Researcher: What surface does this nanobody cover on its target, a histidine-containing phosphotransfer (HPt) domain protein from Treponema?

The target sequence is: MKIYDRQSALELVDNDEDLLSILVDSFLTENKFERPVLENLIACGKMTEAASYVHATKGAARQLCMEKLKASGQALEDVLRGKTGGDIPALINQMFSDYEEAHSVIK

The starting binder is: QLQLVESGGGLVQAGGSMRLSCAASGSISDAIMGWHRQAPGKQRELVAAIYSRTILYDDSVKGRFTISRDNTKNTVYLQMNSLKVEDTAVYYCARVDVDGDPRRYWGQGTQVTVSS

Modeller: It covers a mostly helical face, where the target's hydrophobic L12, V13, L19, I22 and L23 lie among acidic residues such as D14, D16, D18 and E30, with R62 and Q63 nearby. All structures and changes in binding here are computed, not measured. Numbering runs sequentially along each chain, with no antibody scheme. Replacements are always in the binder, and each candidate is compared with the baseline, the best design so far.

Researcher: I to D at position 50 and T to K at position 54: keep or toss?

Modeller: Toss; predicted binding worsens. In CDR2, I50 grazes target I22, while T54 rests against target I22, D25 and S26 and hydrogen-bonds to E30. The candidate has no reliable pose, so I can only infer that charges fit poorly beside the hydrophobic I22.

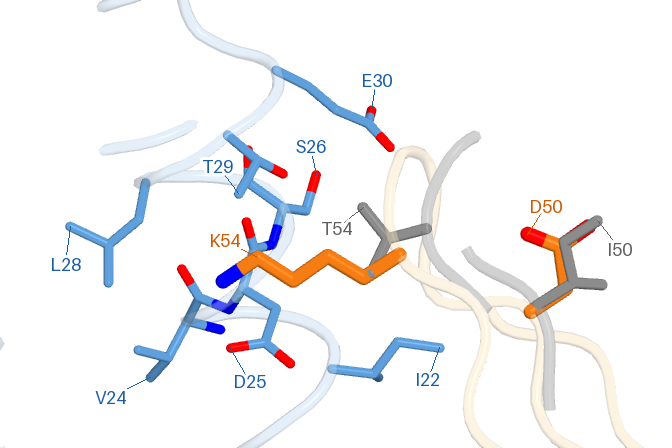
I to D at position 50 and T to K at position 54, overlaid on the baseline pose, with old side chains gray, new ones orange and target residues, including I22, S26 and E30, blue. Throughout, dashed lines are the polar contacts of just the one model drawn; some don't hold up in repeat predictions, and the text doesn't count them.

Researcher: True or false: I to E at position 55 with R to Q at position 104 boosts affinity.

Modeller: False; predicted affinity stays about level, and the baseline stands. CDR2 position 55 only skims target I22 either way. In CDR3, neutral Q104 gives up the salt bridge to target D16, while binder L56 gains contact with I22, which may compensate.

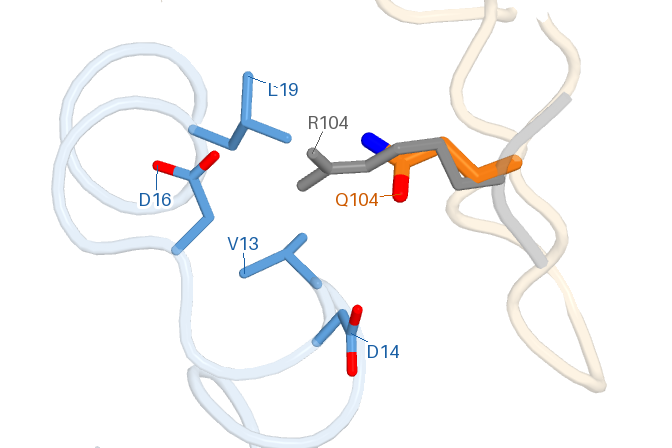
R to Q at position 104, near target D14, D16 and L19.

Researcher: Does binding get worse or better with Y to F at position 51 and V to F at position 96?

Modeller: Better, the model predicts, and both enter the baseline. In CDR2, F51 loses the hydrogen bond to target Q63 but keeps its ring against I22, L23 and S26. In CDR3, V96 meets only target L19, whereas F96 also reaches L12, V13 and D14. Binder R104 adds a salt bridge to D14. Wider hydrophobic coverage is a plausible cause, though neither replacement is tested alone.

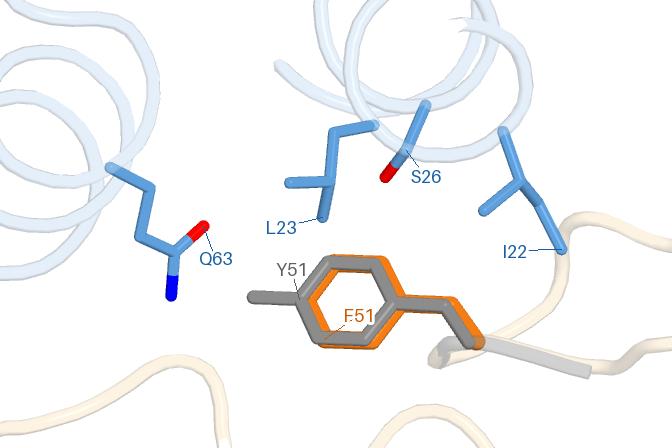
Y to F at position 51, with target I22, L23, S26 and Q63.

Researcher: Keep or toss F to L at position 51 with D to Y at position 99?

Modeller: Toss; modelled binding weakens. The smaller L51 no longer reaches target S26. In CDR3, Y99 trades a salt bridge with target R62 for contact with G59. Either loss could matter.

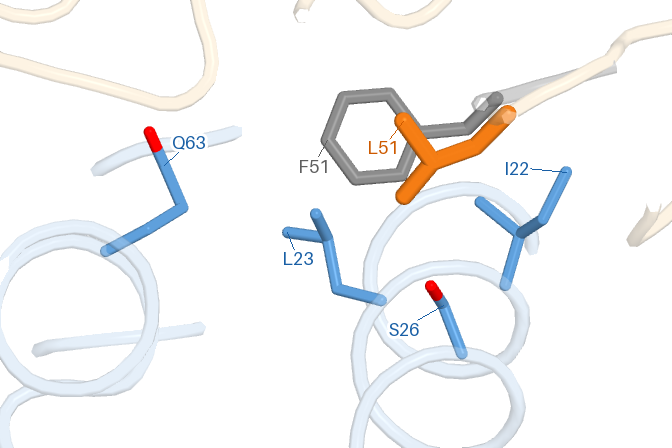
F to L at position 51, beside target I22, L23 and S26.

Researcher: True or false: affinity rises with F to P at both positions 51 and 96.

Modeller: False; predicted affinity falls sharply, and no dependable pose emerges. The rings that cover target I22 and L23, and L12, V13 and L19, are both gone. Proline also constrains the backbone and may distort the loops.

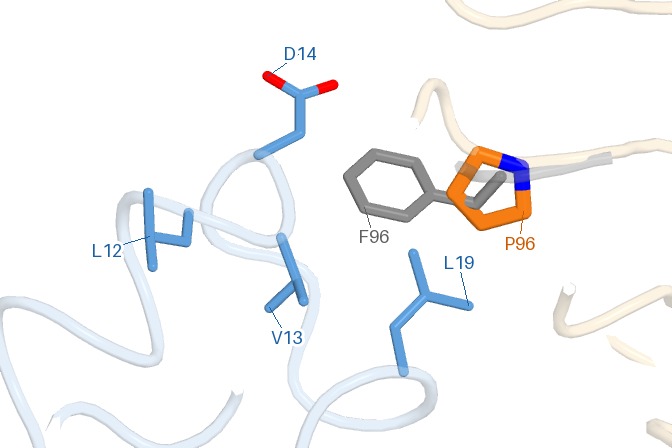
F to P at position 96, overlaid on the baseline pose near target L12, V13 and L19.

Researcher: Is binding worse or better with S to R at position 52?

Modeller: Better, by prediction, so R52 joins the baseline. This CDR2 serine hydrogen-bonds to target E30, whereas arginine only brushes S26 and E30, and binder F96 loses contact with D14. The contacts don't explain the gain, although a positive charge might suit the acidic surroundings.

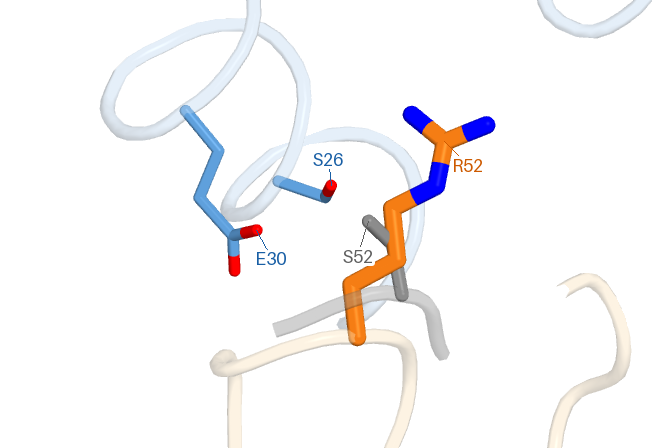
S to R at position 52, near target S26 and E30.

Researcher: R to T at position 52: keep or toss?

Modeller: Toss; computed binding is far worse. Threonine restores the hydrogen bond to target E30. At target D14, binder F96 regains contact and R104 loses its salt bridge. Serine and threonine both bond to E30 and both trail arginine, so that bond seems a poor guide here.

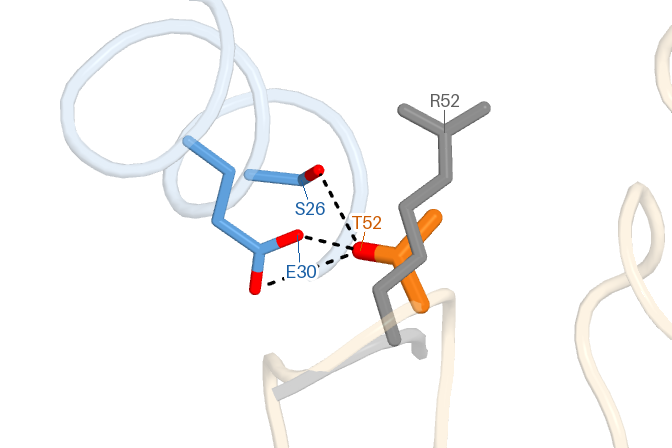
R to T at position 52, near target S26 and E30.

Researcher: True or false: R to L at position 52 with V to L at position 98 raises affinity.

Modeller: False; expected affinity hardly moves, and neither is carried forward. L52 touches target S26 and E30 as lightly as arginine does. In CDR3, L98 keeps valine's contact with target L23 and adds Q63, while binder R103 gains a hydrogen bond to the target's L12 backbone. A gain and a loss could be cancelling.

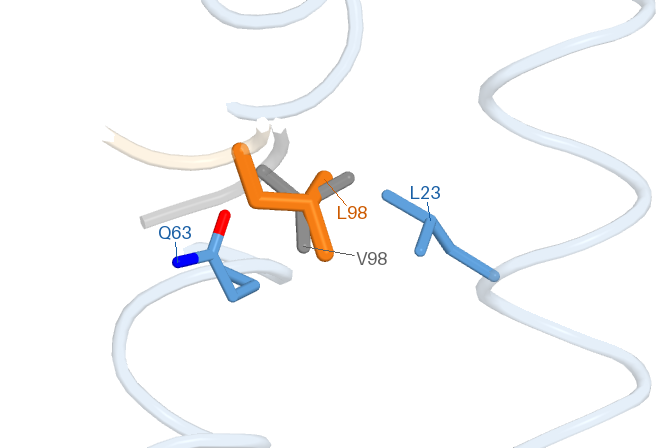
V to L at position 98, beside target L23 and Q63.

Researcher: Worse or better with R to Q at position 53 and V to L at position 98?

Modeller: Better, in the model, and this becomes the baseline. CDR2 position 53 bonds to target E30 through its backbone, which glutamine preserves. L98 again spans target L23 and Q63, and at target D14, binder F96 regains contact as R104 loses its bridge. Leucine may fill the space better than valine, but Q53 could share the credit.

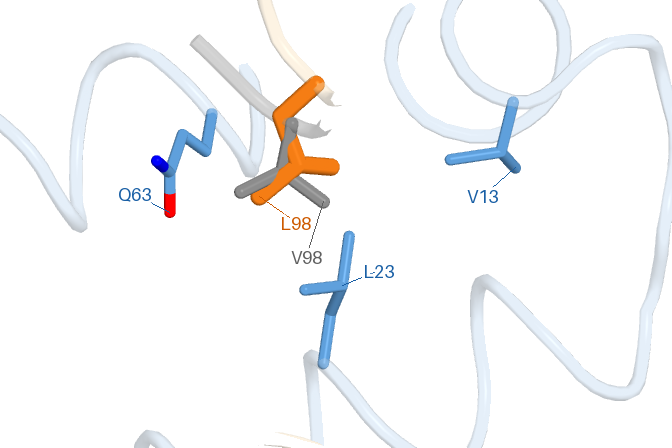
V to L at position 98, with target V13, L23 and Q63.

Researcher: T to Y at position 54 and D to K at position 99: keep or toss?

Modeller: Toss; predicted binding drops steeply, with no trustworthy pose. Compact T54 bonds to target E30 through both backbone and side chain, an arrangement tyrosine may be too large to copy. K99 puts a positive charge where aspartate pairs with target R62, so repulsion is also plausible.

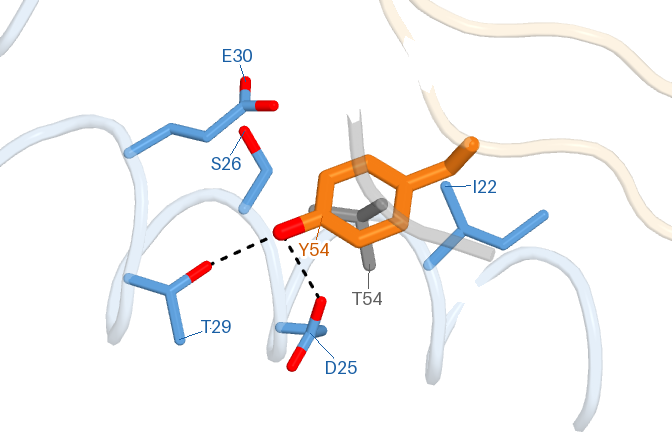
T to Y at position 54, with target I22, D25, S26 and E30.

Researcher: True or false: T to Y at position 54 improves affinity when paired with R to Y at position 103.

Modeller: False; modelled affinity is much lower, and the pose is again uncertain. In the baseline, CDR3's R103 bonds to the target's L12 backbone and forms a salt bridge with D14, which neutral tyrosine cannot make. Y54 is common to both failures, making it a suspect without isolating it.

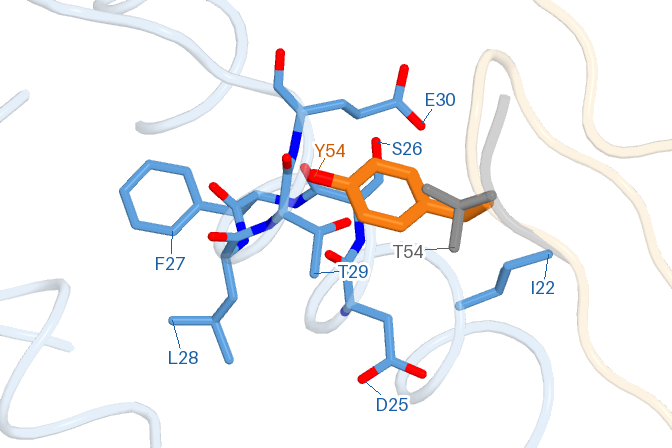
T to Y at position 54, overlaid on the baseline pose near target D25, S26 and E30.

Researcher: Does I to L at position 32 with F to Y at position 51 make binding worse or better?

Modeller: Far worse, the model predicts. In CDR1, L32 keeps target L19 and I22 but loses L23. Y51 recovers the hydrogen bond to target Q63, while binder R104 loses its bridge to D16. Isoleucine's branching may fit this patch better, or the tyrosine hydroxyl may be costly to bury.

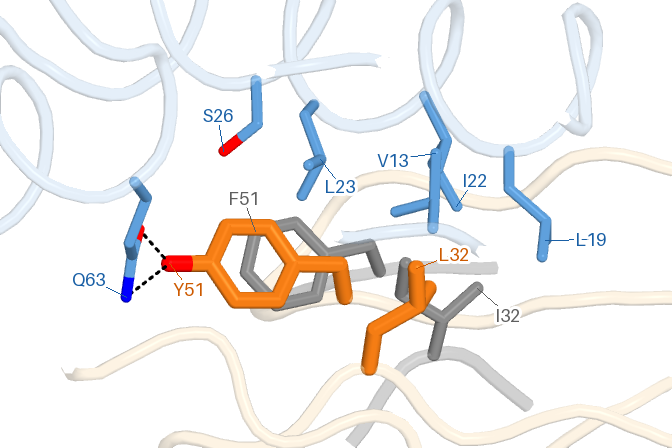
I to L at position 32 and F to Y at position 51, with target L19, I22, L23 and Q63.

Researcher: Keep or toss F to L at position 96 with R to M at position 103?

Modeller: Toss; expected binding declines. L96 holds target V13 but lets go of D14 and L19, and M103 has no lasting contact in place of arginine's bonds to L12 and D14. Binder R104 picks up a bridge to D14, apparently without making up the difference.

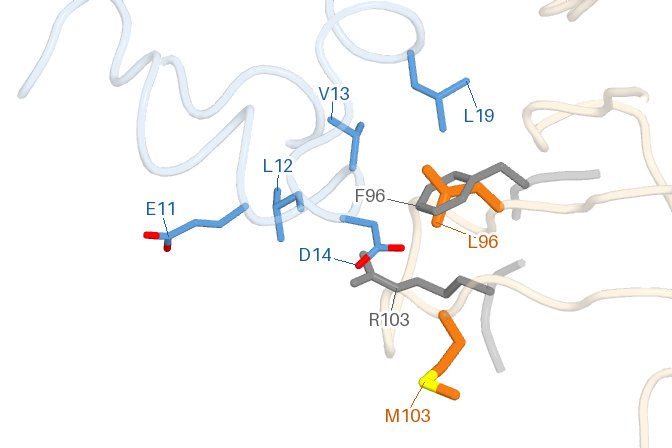
F to L at position 96 and R to M at position 103, near target L12, V13, D14 and L19.

Researcher: True or false: L to F at position 56 with F to Y at position 96 strengthens binding.

Modeller: False; computed affinity goes down. CDR2 position 56 lies against target D18 either way. Y96 loses target V13, and binder I32 loses L19 and I22. The added hydroxyl or the bulkier F56 may nudge the binder off the hydrophobic patch.

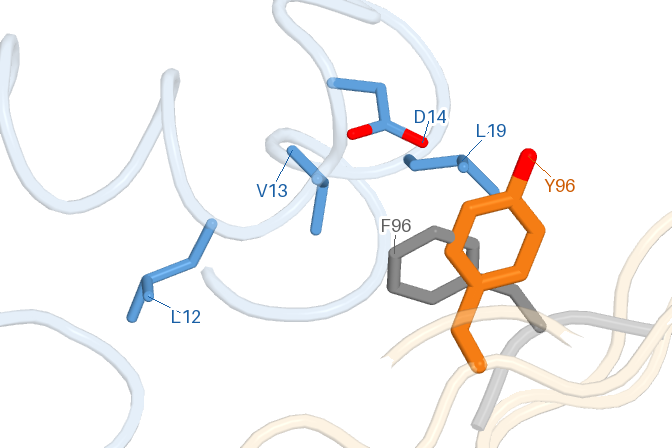
F to Y at position 96, beside target V13, D14 and L19.

Researcher: Worse or better with L to F at position 98 and R to K at position 103?

Modeller: Worse, by prediction. F98 meets target L23 and Q63 just as leucine does. K103 keeps the charge but loses the bonds to target L12 and D14, although binder R104 now bridges to D14. Arginine's reach and forked tip may matter beyond its charge.

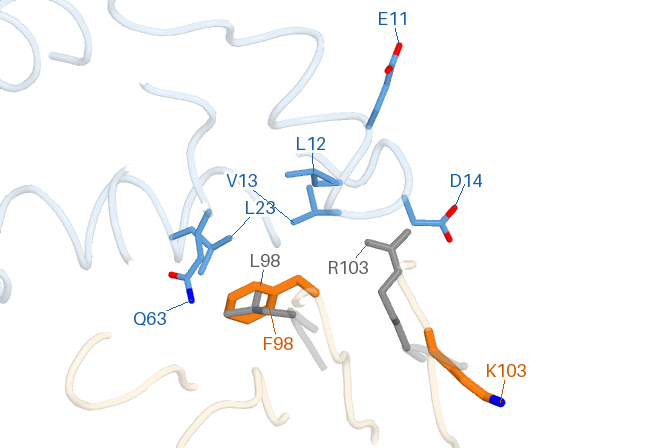
L to F at position 98 and R to K at position 103, with target L12, D14, L23 and Q63.

Researcher: R to G at position 52 and R to L at position 104: keep or toss?

Modeller: Toss; modelled binding worsens greatly. G52 retains only a faint contact with target E30, and L104 gives up the D16 salt bridge with nothing steady in return. Since the earlier Q104 candidate loses that bridge and stays level, I suspect glycine, or the combined loss of positive charge against an acidic surface.

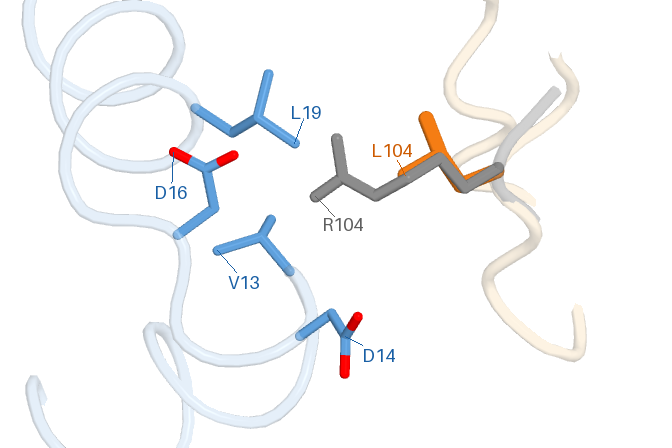
R to L at position 104, near target D14, D16 and L19.

Researcher: True or false: L to W at position 98 boosts affinity.

Modeller: False; predicted affinity falls a long way, from this replacement alone. W98 still meets target L23 and Q63, but binder F96 loses D14. The contacts change little for so large a drop; perhaps the big ring crowds the site and shifts CDR3.

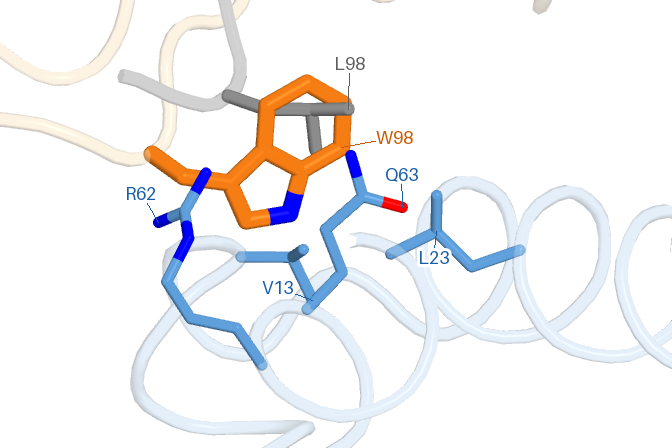
L to W at position 98, with target V13, L23, R62 and Q63.

Researcher: Is binding worse or better with A to S at position 49 and Q to N at position 53?

Modeller: Most likely neither, according to the model, so the baseline stays. CDR2 position 49 only grazes target I22 in both forms, and N53 keeps the backbone bond to target E30. Binder L56 loses contact with target D18 at no evident net cost.

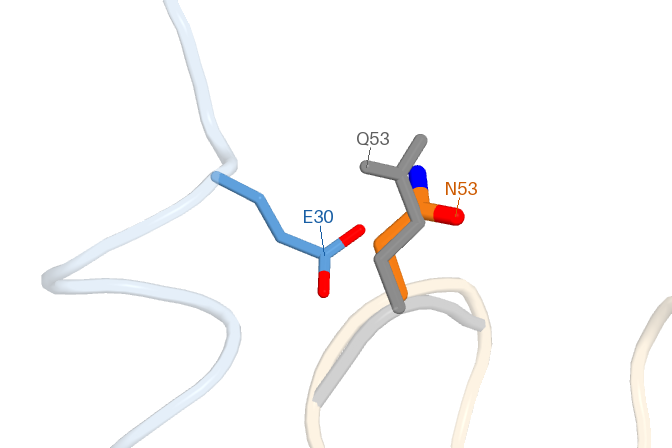
Q to N at position 53, beside target E30.

Researcher: I to P at position 55 and F to W at position 96: keep or toss?

Modeller: Toss; predicted binding worsens. Position 55 stays at the fringe of target I22. W96, although larger, keeps target L19 and loses V13 and D14, while binder R104 switches its bridge from D16 to D14. Tryptophan may be a poorer fit, though proline could also strain CDR2.

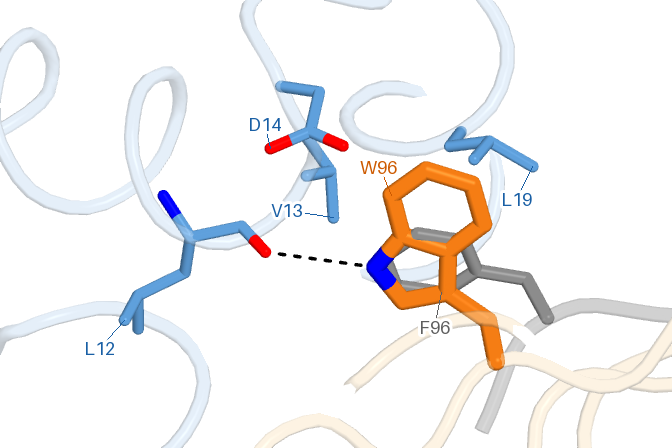
F to W at position 96, near target V13, D14 and L19.

Researcher: Which candidate ranks highest overall?

Modeller: The one carrying Y to F at position 51, S to R at position 52, R to Q at position 53, V to F at position 96 and V to L at position 98. It is predicted to bind far better than the start, with a confidently modelled interface.

Its sequence is: QLQLVESGGGLVQAGGSMRLSCAASGSISDAIMGWHRQAPGKQRELVAAIFRQTILYDDSVKGRFTISRDNTKNTVYLQMNSLKVEDTAVYYCARFDLDGDPRRYWGQGTQVTVSS

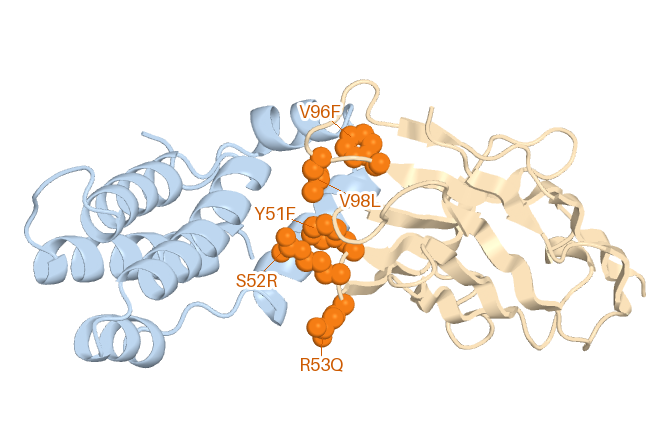
The final complex, with the target pale blue, the binder pale orange and side chains that differ from the start as orange spheres.

Researcher: What does this target want from a binder?

Modeller: The predictions favor closely fitted hydrophobic side chains at the centre: binder I32 and F51 over target I22 and L23, F96 across target V13 and L19, and L98 against target L23 and Q63. Around them, they favor a compact T54 bonding to target E30, an acidic D99 facing target R62, and arginines at 103 and 104 facing target D14 and D16, with 104 apparently the more negotiable. Position 52 does better with arginine than with serine or threonine, while position 53 binds through its backbone and seems tolerant.

The clearest things to avoid are tryptophan at 98 and threonine at 52, each tested alone. Paired replacements argue less directly against proline or leucine at 51 and 96, tyrosine or tryptophan at 96, charge at 50, bulk at 54, and giving up D99 or R103. On this surface, the predictions favor fit over sheer size or an extra hydrogen bond.